# Side-chain choices for a minibinder against a DUF3305 protein

A helical binder facing this site must cover a surface made largely of strands, where nonpolar valines and leucines lie among histidines, hydroxyl groups and acidic side chains. The chemical problem is to shield the nonpolar groups from water without leaving their polar neighbors short of partners. The target is a DUF3305 domain-containing protein from Gammaproteobacteria, and the binder has 76 residues in three helices. All structures and binding effects described here are computed, not measured.

Target sequence: MSEQGTDYLAELSPTVFSLSVVMQRSPATSPWQRYAWEATGVTASHWTDGVSPAVHLVHQEGELRHYLYSGFRLQLHLDECESYYHNLCSPSPRMFVLARADEEGVPVPFLVTLSFDEANAYQEGDEVVYAVAIPAELYRWCELFVLNQYVPEKRKKRRRTEWHQNQNGSVAS

Starting binder: SVEARIAKLDAGEARRLYDYFLPTLEHAREMLTEHAGELSPAERAMYEQMVRDTARTLDLLEAQTIRAARERARRQ

Each variant is made from, and compared with, the best design so far, called the template.

## Asp53 to His

What happens when histidine replaces this aspartate in helix 3?

The variant ranks far lower and is set aside. The binder's Asp53 rests against target Glu61 and hydrogen-bonds to the backbone of Gly62. The variant cannot be placed reliably on the target, but a plausible inference is that the bulkier ring fits this spot less well than a short carboxylate.

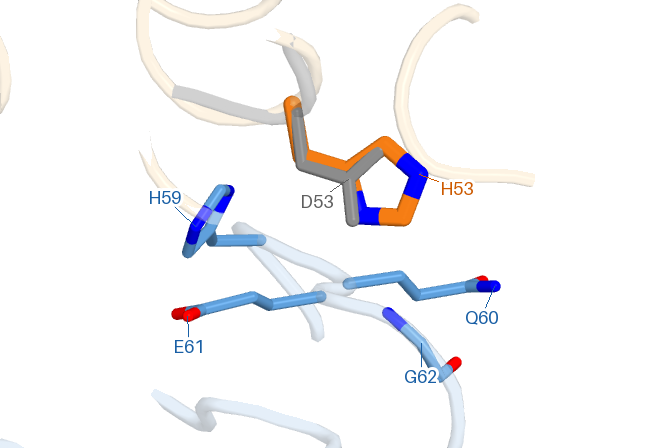
Asp53 to His, overlaid on the template's pose, with the old side chain gray, the new one orange and target His59, Gln60, Glu61 and Gly62 blue. Dashes in these pictures mark polar contacts in a single prediction; the text follows the consensus of the predictions, so the two can differ.

## Arg5 to Asp and Tyr20 to Lys

How does a charge reversal in helix 1 combine with a new lysine in helix 2?

The pair is predicted to diminish binding greatly, so the template stands. Binder Arg5 lies against target His56, while Tyr20 covers target Val22 and Thr43. Lysine seems a poor substitute for a ring on that uncharged patch, but no dependable complex emerges, and either edit could be responsible.

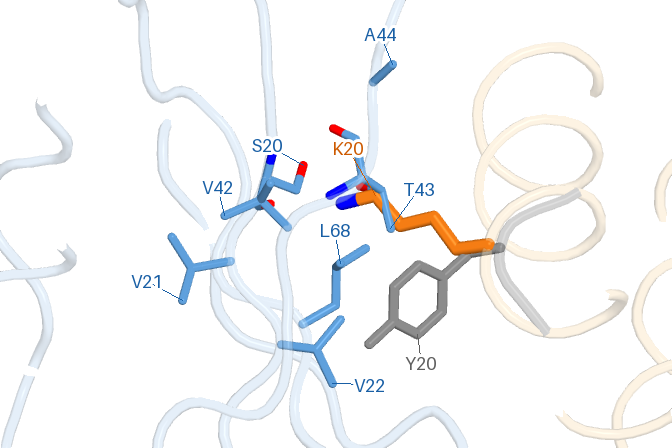
Tyr20 to Lys, overlaid on the template's pose near target Val22 and Thr43.

## Tyr20 to Arg and Phe21 to Gly

What follows from replacing two adjacent rings in helix 2?

By the model, this variant is far less likely to bind, and it is dropped. In the template, Tyr20 meets target Val22 and Thr43, and Phe21 meets Val58, His59 and His66. The new contacts are uncertain. Losing so much aromatic surface probably hurts, though the two effects cannot be separated.

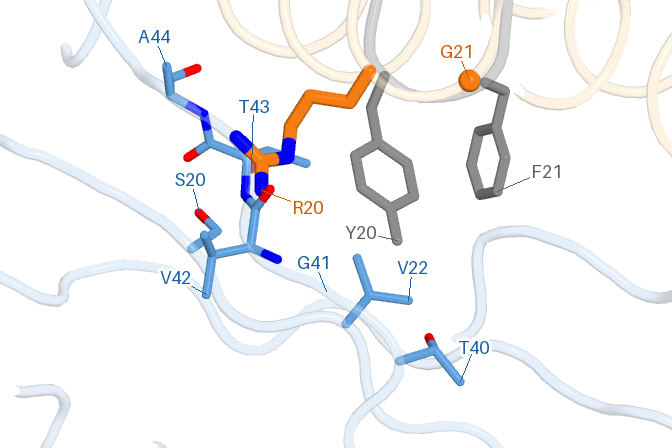
Tyr20 to Arg and Phe21 to Gly, overlaid on the template's pose near target Val22, Thr40 and Thr43.

## Tyr20 to Leu

How does a nonpolar replacement for the tyrosine fare on its own?

It is predicted to be very damaging, and tyrosine stays. The ring's contacts with target Val22 and Thr43 give way to no well-defined binding arrangement. This single edit suggests that hydrophobicity is not enough, and that tyrosine's reach, flat face or hydroxyl matters.

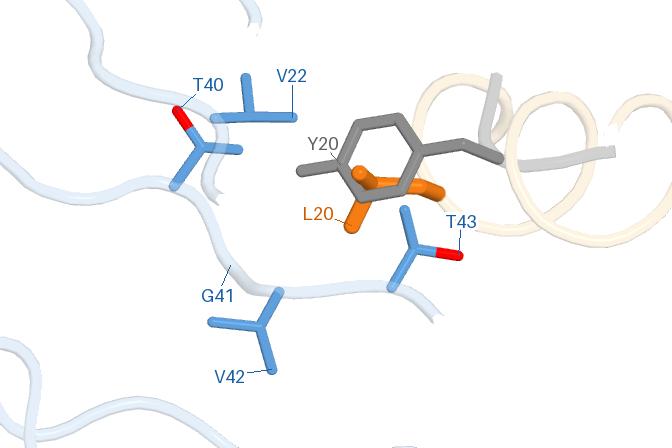
Tyr20 to Leu beside target Val22, Thr40, Gly41 and Thr43.

## Asp10 to Asn

What does an acid-to-amide swap do in the binder's first loop?

The variant is expected to be a stronger binder and becomes the template. Asp10 has no lasting contact with the target, and Asn10 only grazes target Val51. Removing a negative charge may help, but so faint a contact does not explain the gain.

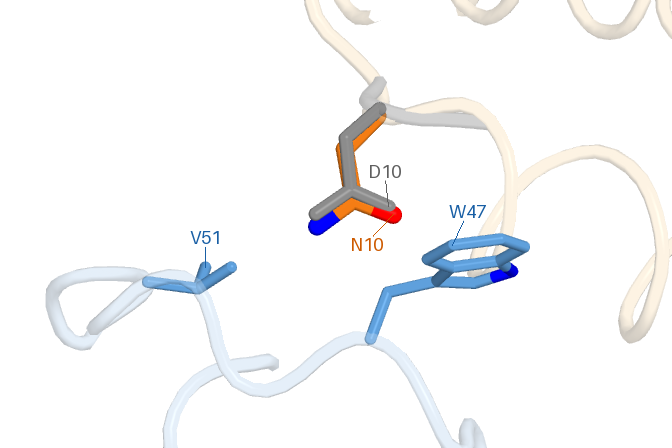
Asp10 to Asn near target Trp47 and Val51, with the old binder overlaid on the new pose.

## Gln49 to Tyr

How does an aromatic ring fare at this position in helix 3?

It ranks far lower, so glutamine is retained. Binder Gln49 just brushes target Gly62, and the tyrosine variant has no trustworthy placement. A rigid ring might crowd that target loop, although the old contact gives little evidence of the cause.

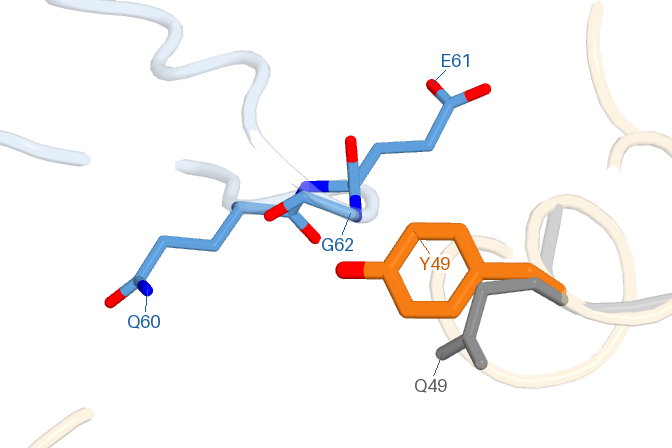
Gln49 to Tyr, overlaid on the template's pose near target Gln60, Glu61 and Gly62.

## Arg16 to Phe and Phe21 to Glu

What if helix 2 gains a ring at one position and trades another for an acid?

A much weaker binder is expected, and neither edit is kept. Binder Arg16 lies against target Ala44, hydrogen-bonds to its backbone and forms a salt bridge with Glu137. Phe21 sits against target His59 and His66. The variant's contacts are unresolved. Glutamate may be costly to bury where the ring was, but the pair does not isolate that effect.

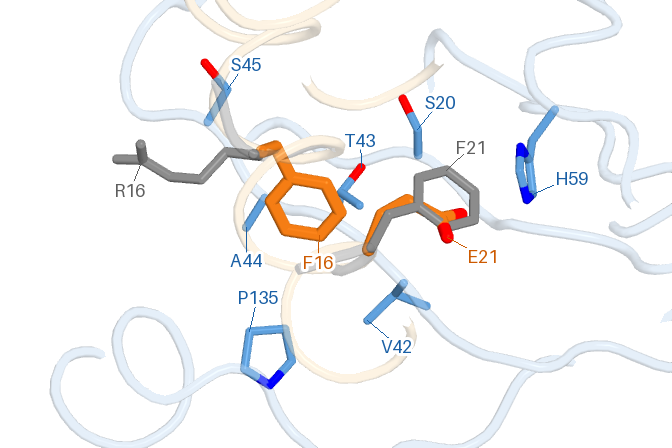
Arg16 to Phe and Phe21 to Glu, overlaid on the template's pose near target Thr43, Ala44 and His59.

## Asn10 to Ile and Asp53 to Arg

How does a branched loop residue combine with a charge reversal in helix 3?

The combination is predicted to be highly damaging and is discarded. In the template, Asn10 grazes target Val51, while Asp53 engages Glu61 and the Gly62 backbone. No credible complex is found for the variant. Given the histidine result, losing Asp53 is the likelier cause, though isoleucine may contribute.

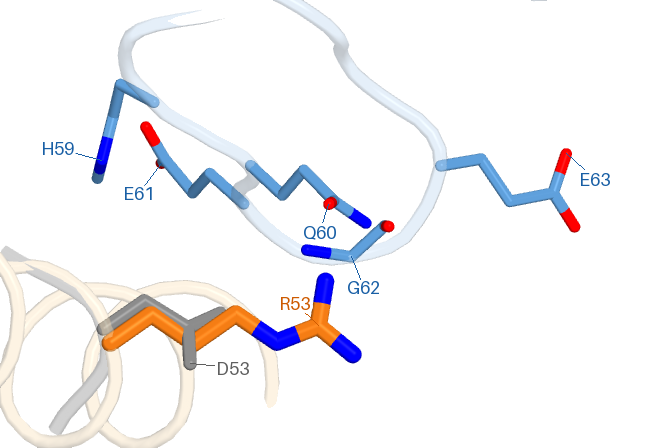
Asp53 to Arg, overlaid on the template's pose near target Glu61, Gly62 and Glu63.

## Arg16 to His and Thr57 to Asn

What comes of these polar swaps in helices 2 and 3?

The model makes binding much less likely, leaving the template unchanged. Binder Arg16 engages target Ala44 and Glu137, and Thr57 both touches and hydrogen-bonds to target His59. Where the replacements would sit is unclear. Asparagine may not reproduce threonine's geometry, but neither edit can be blamed alone.

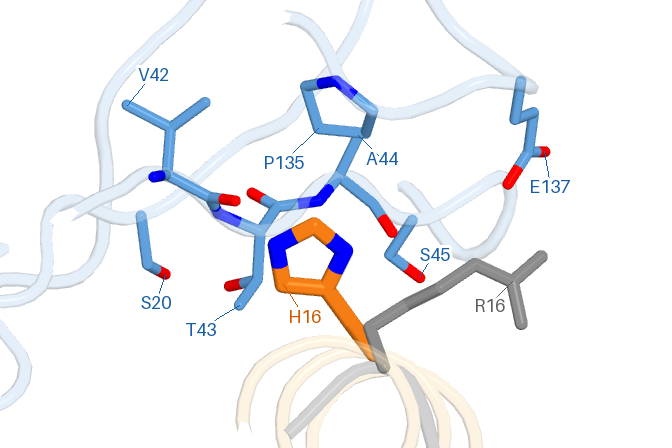
Arg16 to His, overlaid on the template's pose near target Ala44 and Glu137.

## Gly12 to Asn and Arg72 to Gly

What happens when helix 2 loses a glycine and helix 3 gains one?

The pair is predicted to boost binding, and both edits enter the template. Gly12 has no consistent partner, whereas Asn12 settles against target Ser45. Position 72 makes no lasting target contact before or after. The new contact is a plausible explanation, but neither edit is tested separately.

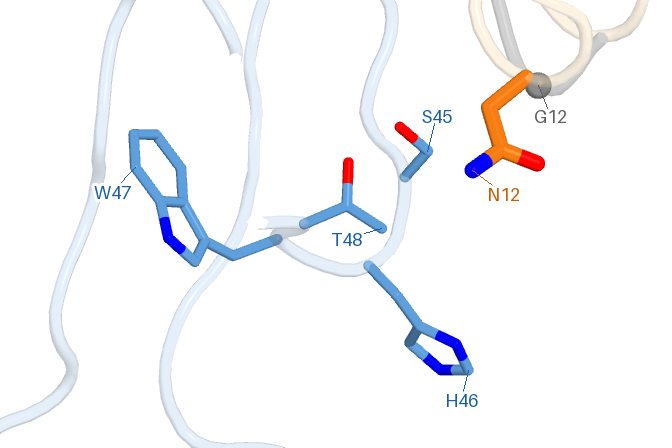
Gly12 to Asn beside target Ser45, His46, Trp47 and Thr48.

## Glu13 to Leu

How does leucine compare with glutamate early in helix 2?

It ranks far lower and is not adopted. Binder Glu13 hydrogen-bonds to target Ser70, while Leu13 leans on target Leu68 instead. The binder shifts, and its Lys8 loses contact with target His56. The new nonpolar contact apparently fails to repay these losses.

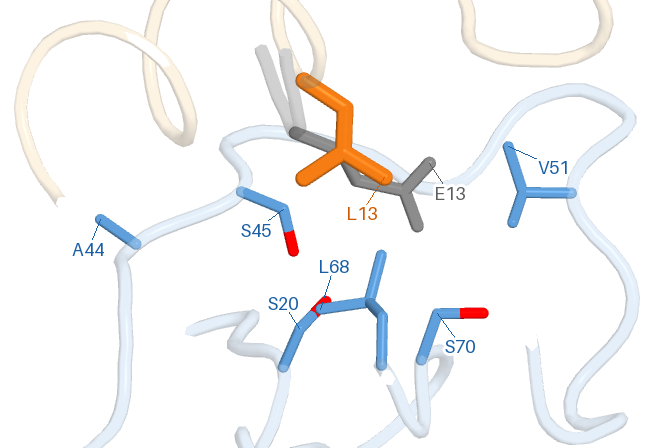
Glu13 to Leu near target Leu68 and Ser70.

## Glu13 to Asn

What if the replacement at this position is polar?

Asparagine is predicted to diminish binding sharply, so Glu13 remains. With no reliable complex, nothing shows that the bond to target Ser70 survives. Asparagine is shorter and neutral, and both replacements suggest that glutamate's reach or charge matters.

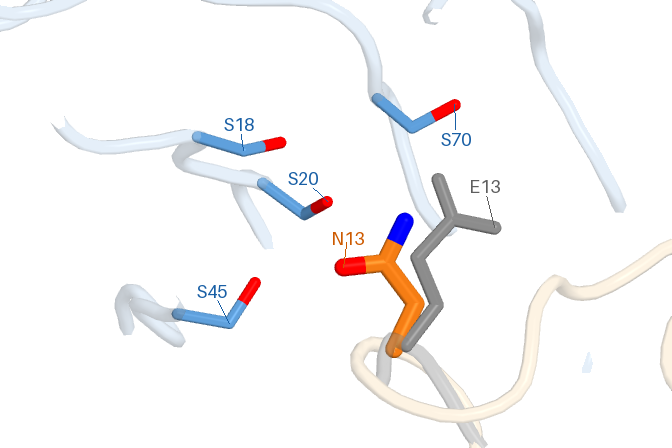
Glu13 to Asn, overlaid on the template's pose near target Ser18, Ser20, Ser45 and Ser70.

## Phe21 to Ser

What does a small hydroxyl side chain do in place of this helix 2 ring?

The variant is expected to be a far weaker binder and is set aside. Binder Phe21 covers target His59 and His66, and serine's contacts cannot be established. Serine probably leaves those histidines uncovered, an interpretation that also fits the paired variants carrying glycine or glutamate here.

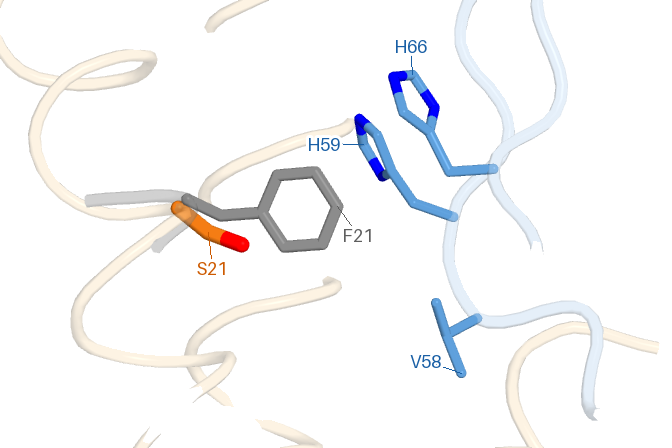
Phe21 to Ser, overlaid on the template's pose near target Val58, His59 and His66.

## Met50 to Arg

How does a positive charge fare in place of this helix 3 methionine?

It is predicted to be highly advantageous and joins the template. Binder Met50 lies along target Glu61. Arg50 keeps that contact and adds a salt bridge, so its long chain and charged tip seem to suit both parts of the glutamate. Elsewhere, binder Tyr20, Phe21 and Gln49 gain contacts with target Thr40, Val58 and Glu61, respectively.

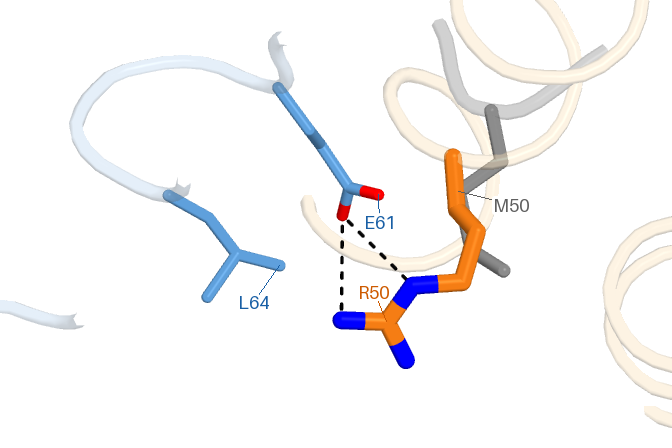
Met50 to Arg beside target Glu61 and Leu64.

## Arg5 to Gly and Arg16 to Gly

What results from removing an arginine side chain from each of the first two helices?

The variant ranks higher and becomes the template. Binder Arg5 rests on target His56 and Leu57, which Gly5 only skims. Gly16 lightly touches target Thr43 and Ala44, giving up arginine's backbone hydrogen bond and its salt bridge to Glu137. Binder Leu9 gains contact with target Leu68, while Phe21 loses Val58.

These contacts do not readily explain the gain. Both arginines are dispensable in this template, which cautions against blaming their loss for the earlier paired results.

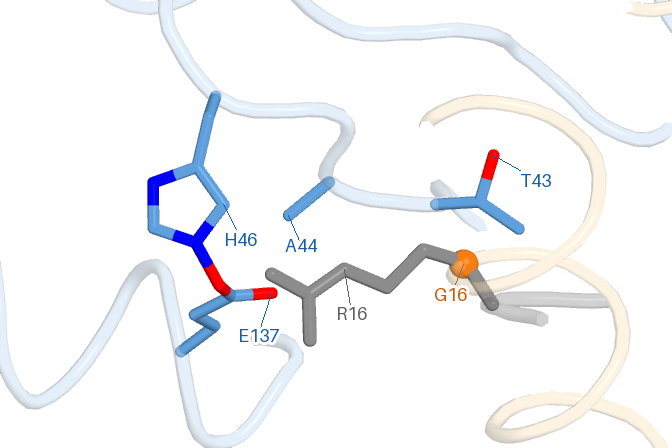
Arg16 to Gly near target Thr43, Ala44, His46 and Glu137.

## Asn10 to Leu and Thr54 to Leu

What do leucines do in the first loop and helix 3?

They are predicted to be tolerated, with about the same rank, and the template is kept. Leu10 grazes target Val51 as asparagine does. Thr54 only brushes target His59 and Glu61, whereas Leu54 sits against His59, and binder Asn12 gains target His46. Added contact brings no evident benefit here.

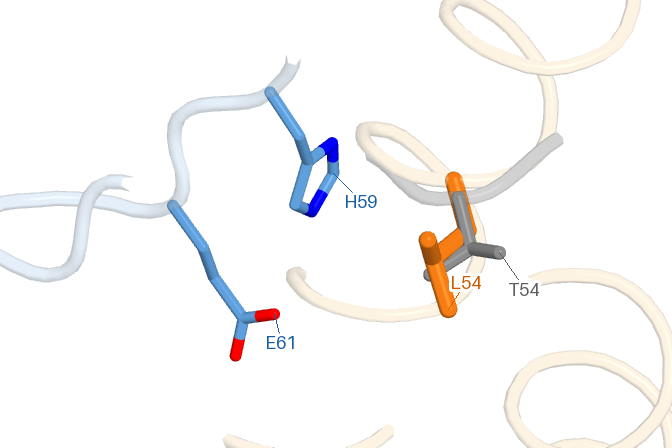
Thr54 to Leu beside target His59 and Glu61.

## Leu17 to Phe

How does a larger nonpolar side chain fare in helix 2?

By the model, the variant is about as likely to bind, so leucine stays. Binder Leu17 touches target Val58 and Leu68, while Phe17 keeps Val58 and exchanges Leu68 for Val22. This looks like an even trade within a nonpolar patch.

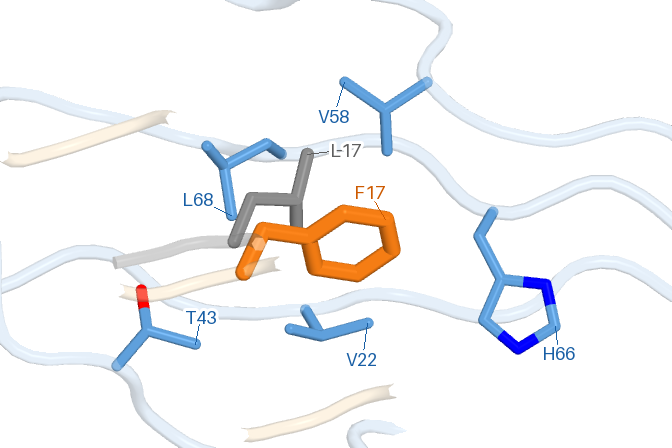
Leu17 to Phe among target Val22, Val58 and Leu68.

## What this target wants from a binder

The best design overall ranks far higher than the start. It carries Arg5 to Gly, Asp10 to Asn, Gly12 to Asn, Arg16 to Gly, Met50 to Arg and Arg72 to Gly.

Final binder: SVEAGIAKLNANEARGLYDYFLPTLEHAREMLTEHAGELSPAERAMYEQRVRDTARTLDLLEAQTIRAAREGARRQ

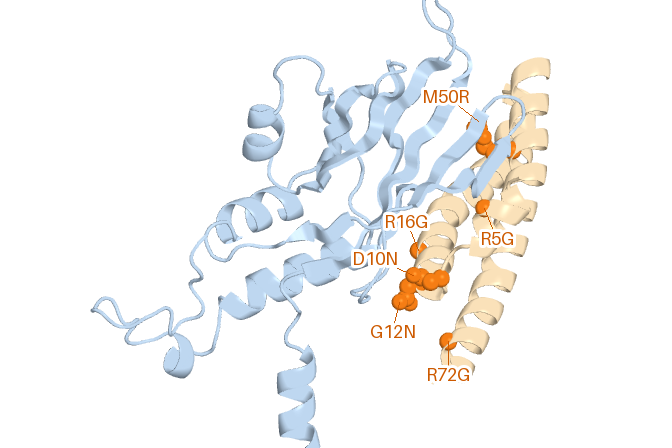
The final complex, with the target pale blue, the binder pale orange and side chains that differ from the start as orange spheres.

The predictions favor aromatic and nonpolar side chains over the target's strands. Binder Tyr20 covers target Val22, Thr40, Gly41 and Thr43, and hydrogen-bonds to the backbone and side chain of Thr40. Phe21 covers target His59 and His66, and position 17 accepts leucine or phenylalanine. Binder Val2, Ile6, Lys8 and Leu9 extend the interface along target His56 to Gln60, though none is varied.

Around target Glu61, the predictions favor arginine at binder position 50, alongside Gln49 and Asp53. All three contact Glu61 in the final model, where Asp53's earlier bond to Gly62 is no longer seen. Binder Thr57 on target His59 and Asn12 on target Ser45 add polar contacts, supported only by paired edits. Glutamate is preferred at position 13, although it is not among the final contacts, and asparagine is preferred to aspartate at position 10.

The predictions argue against nonaromatic replacements at binder positions 20 and 21, bulky ones at 53, tyrosine at 49, and leucine or asparagine at 13.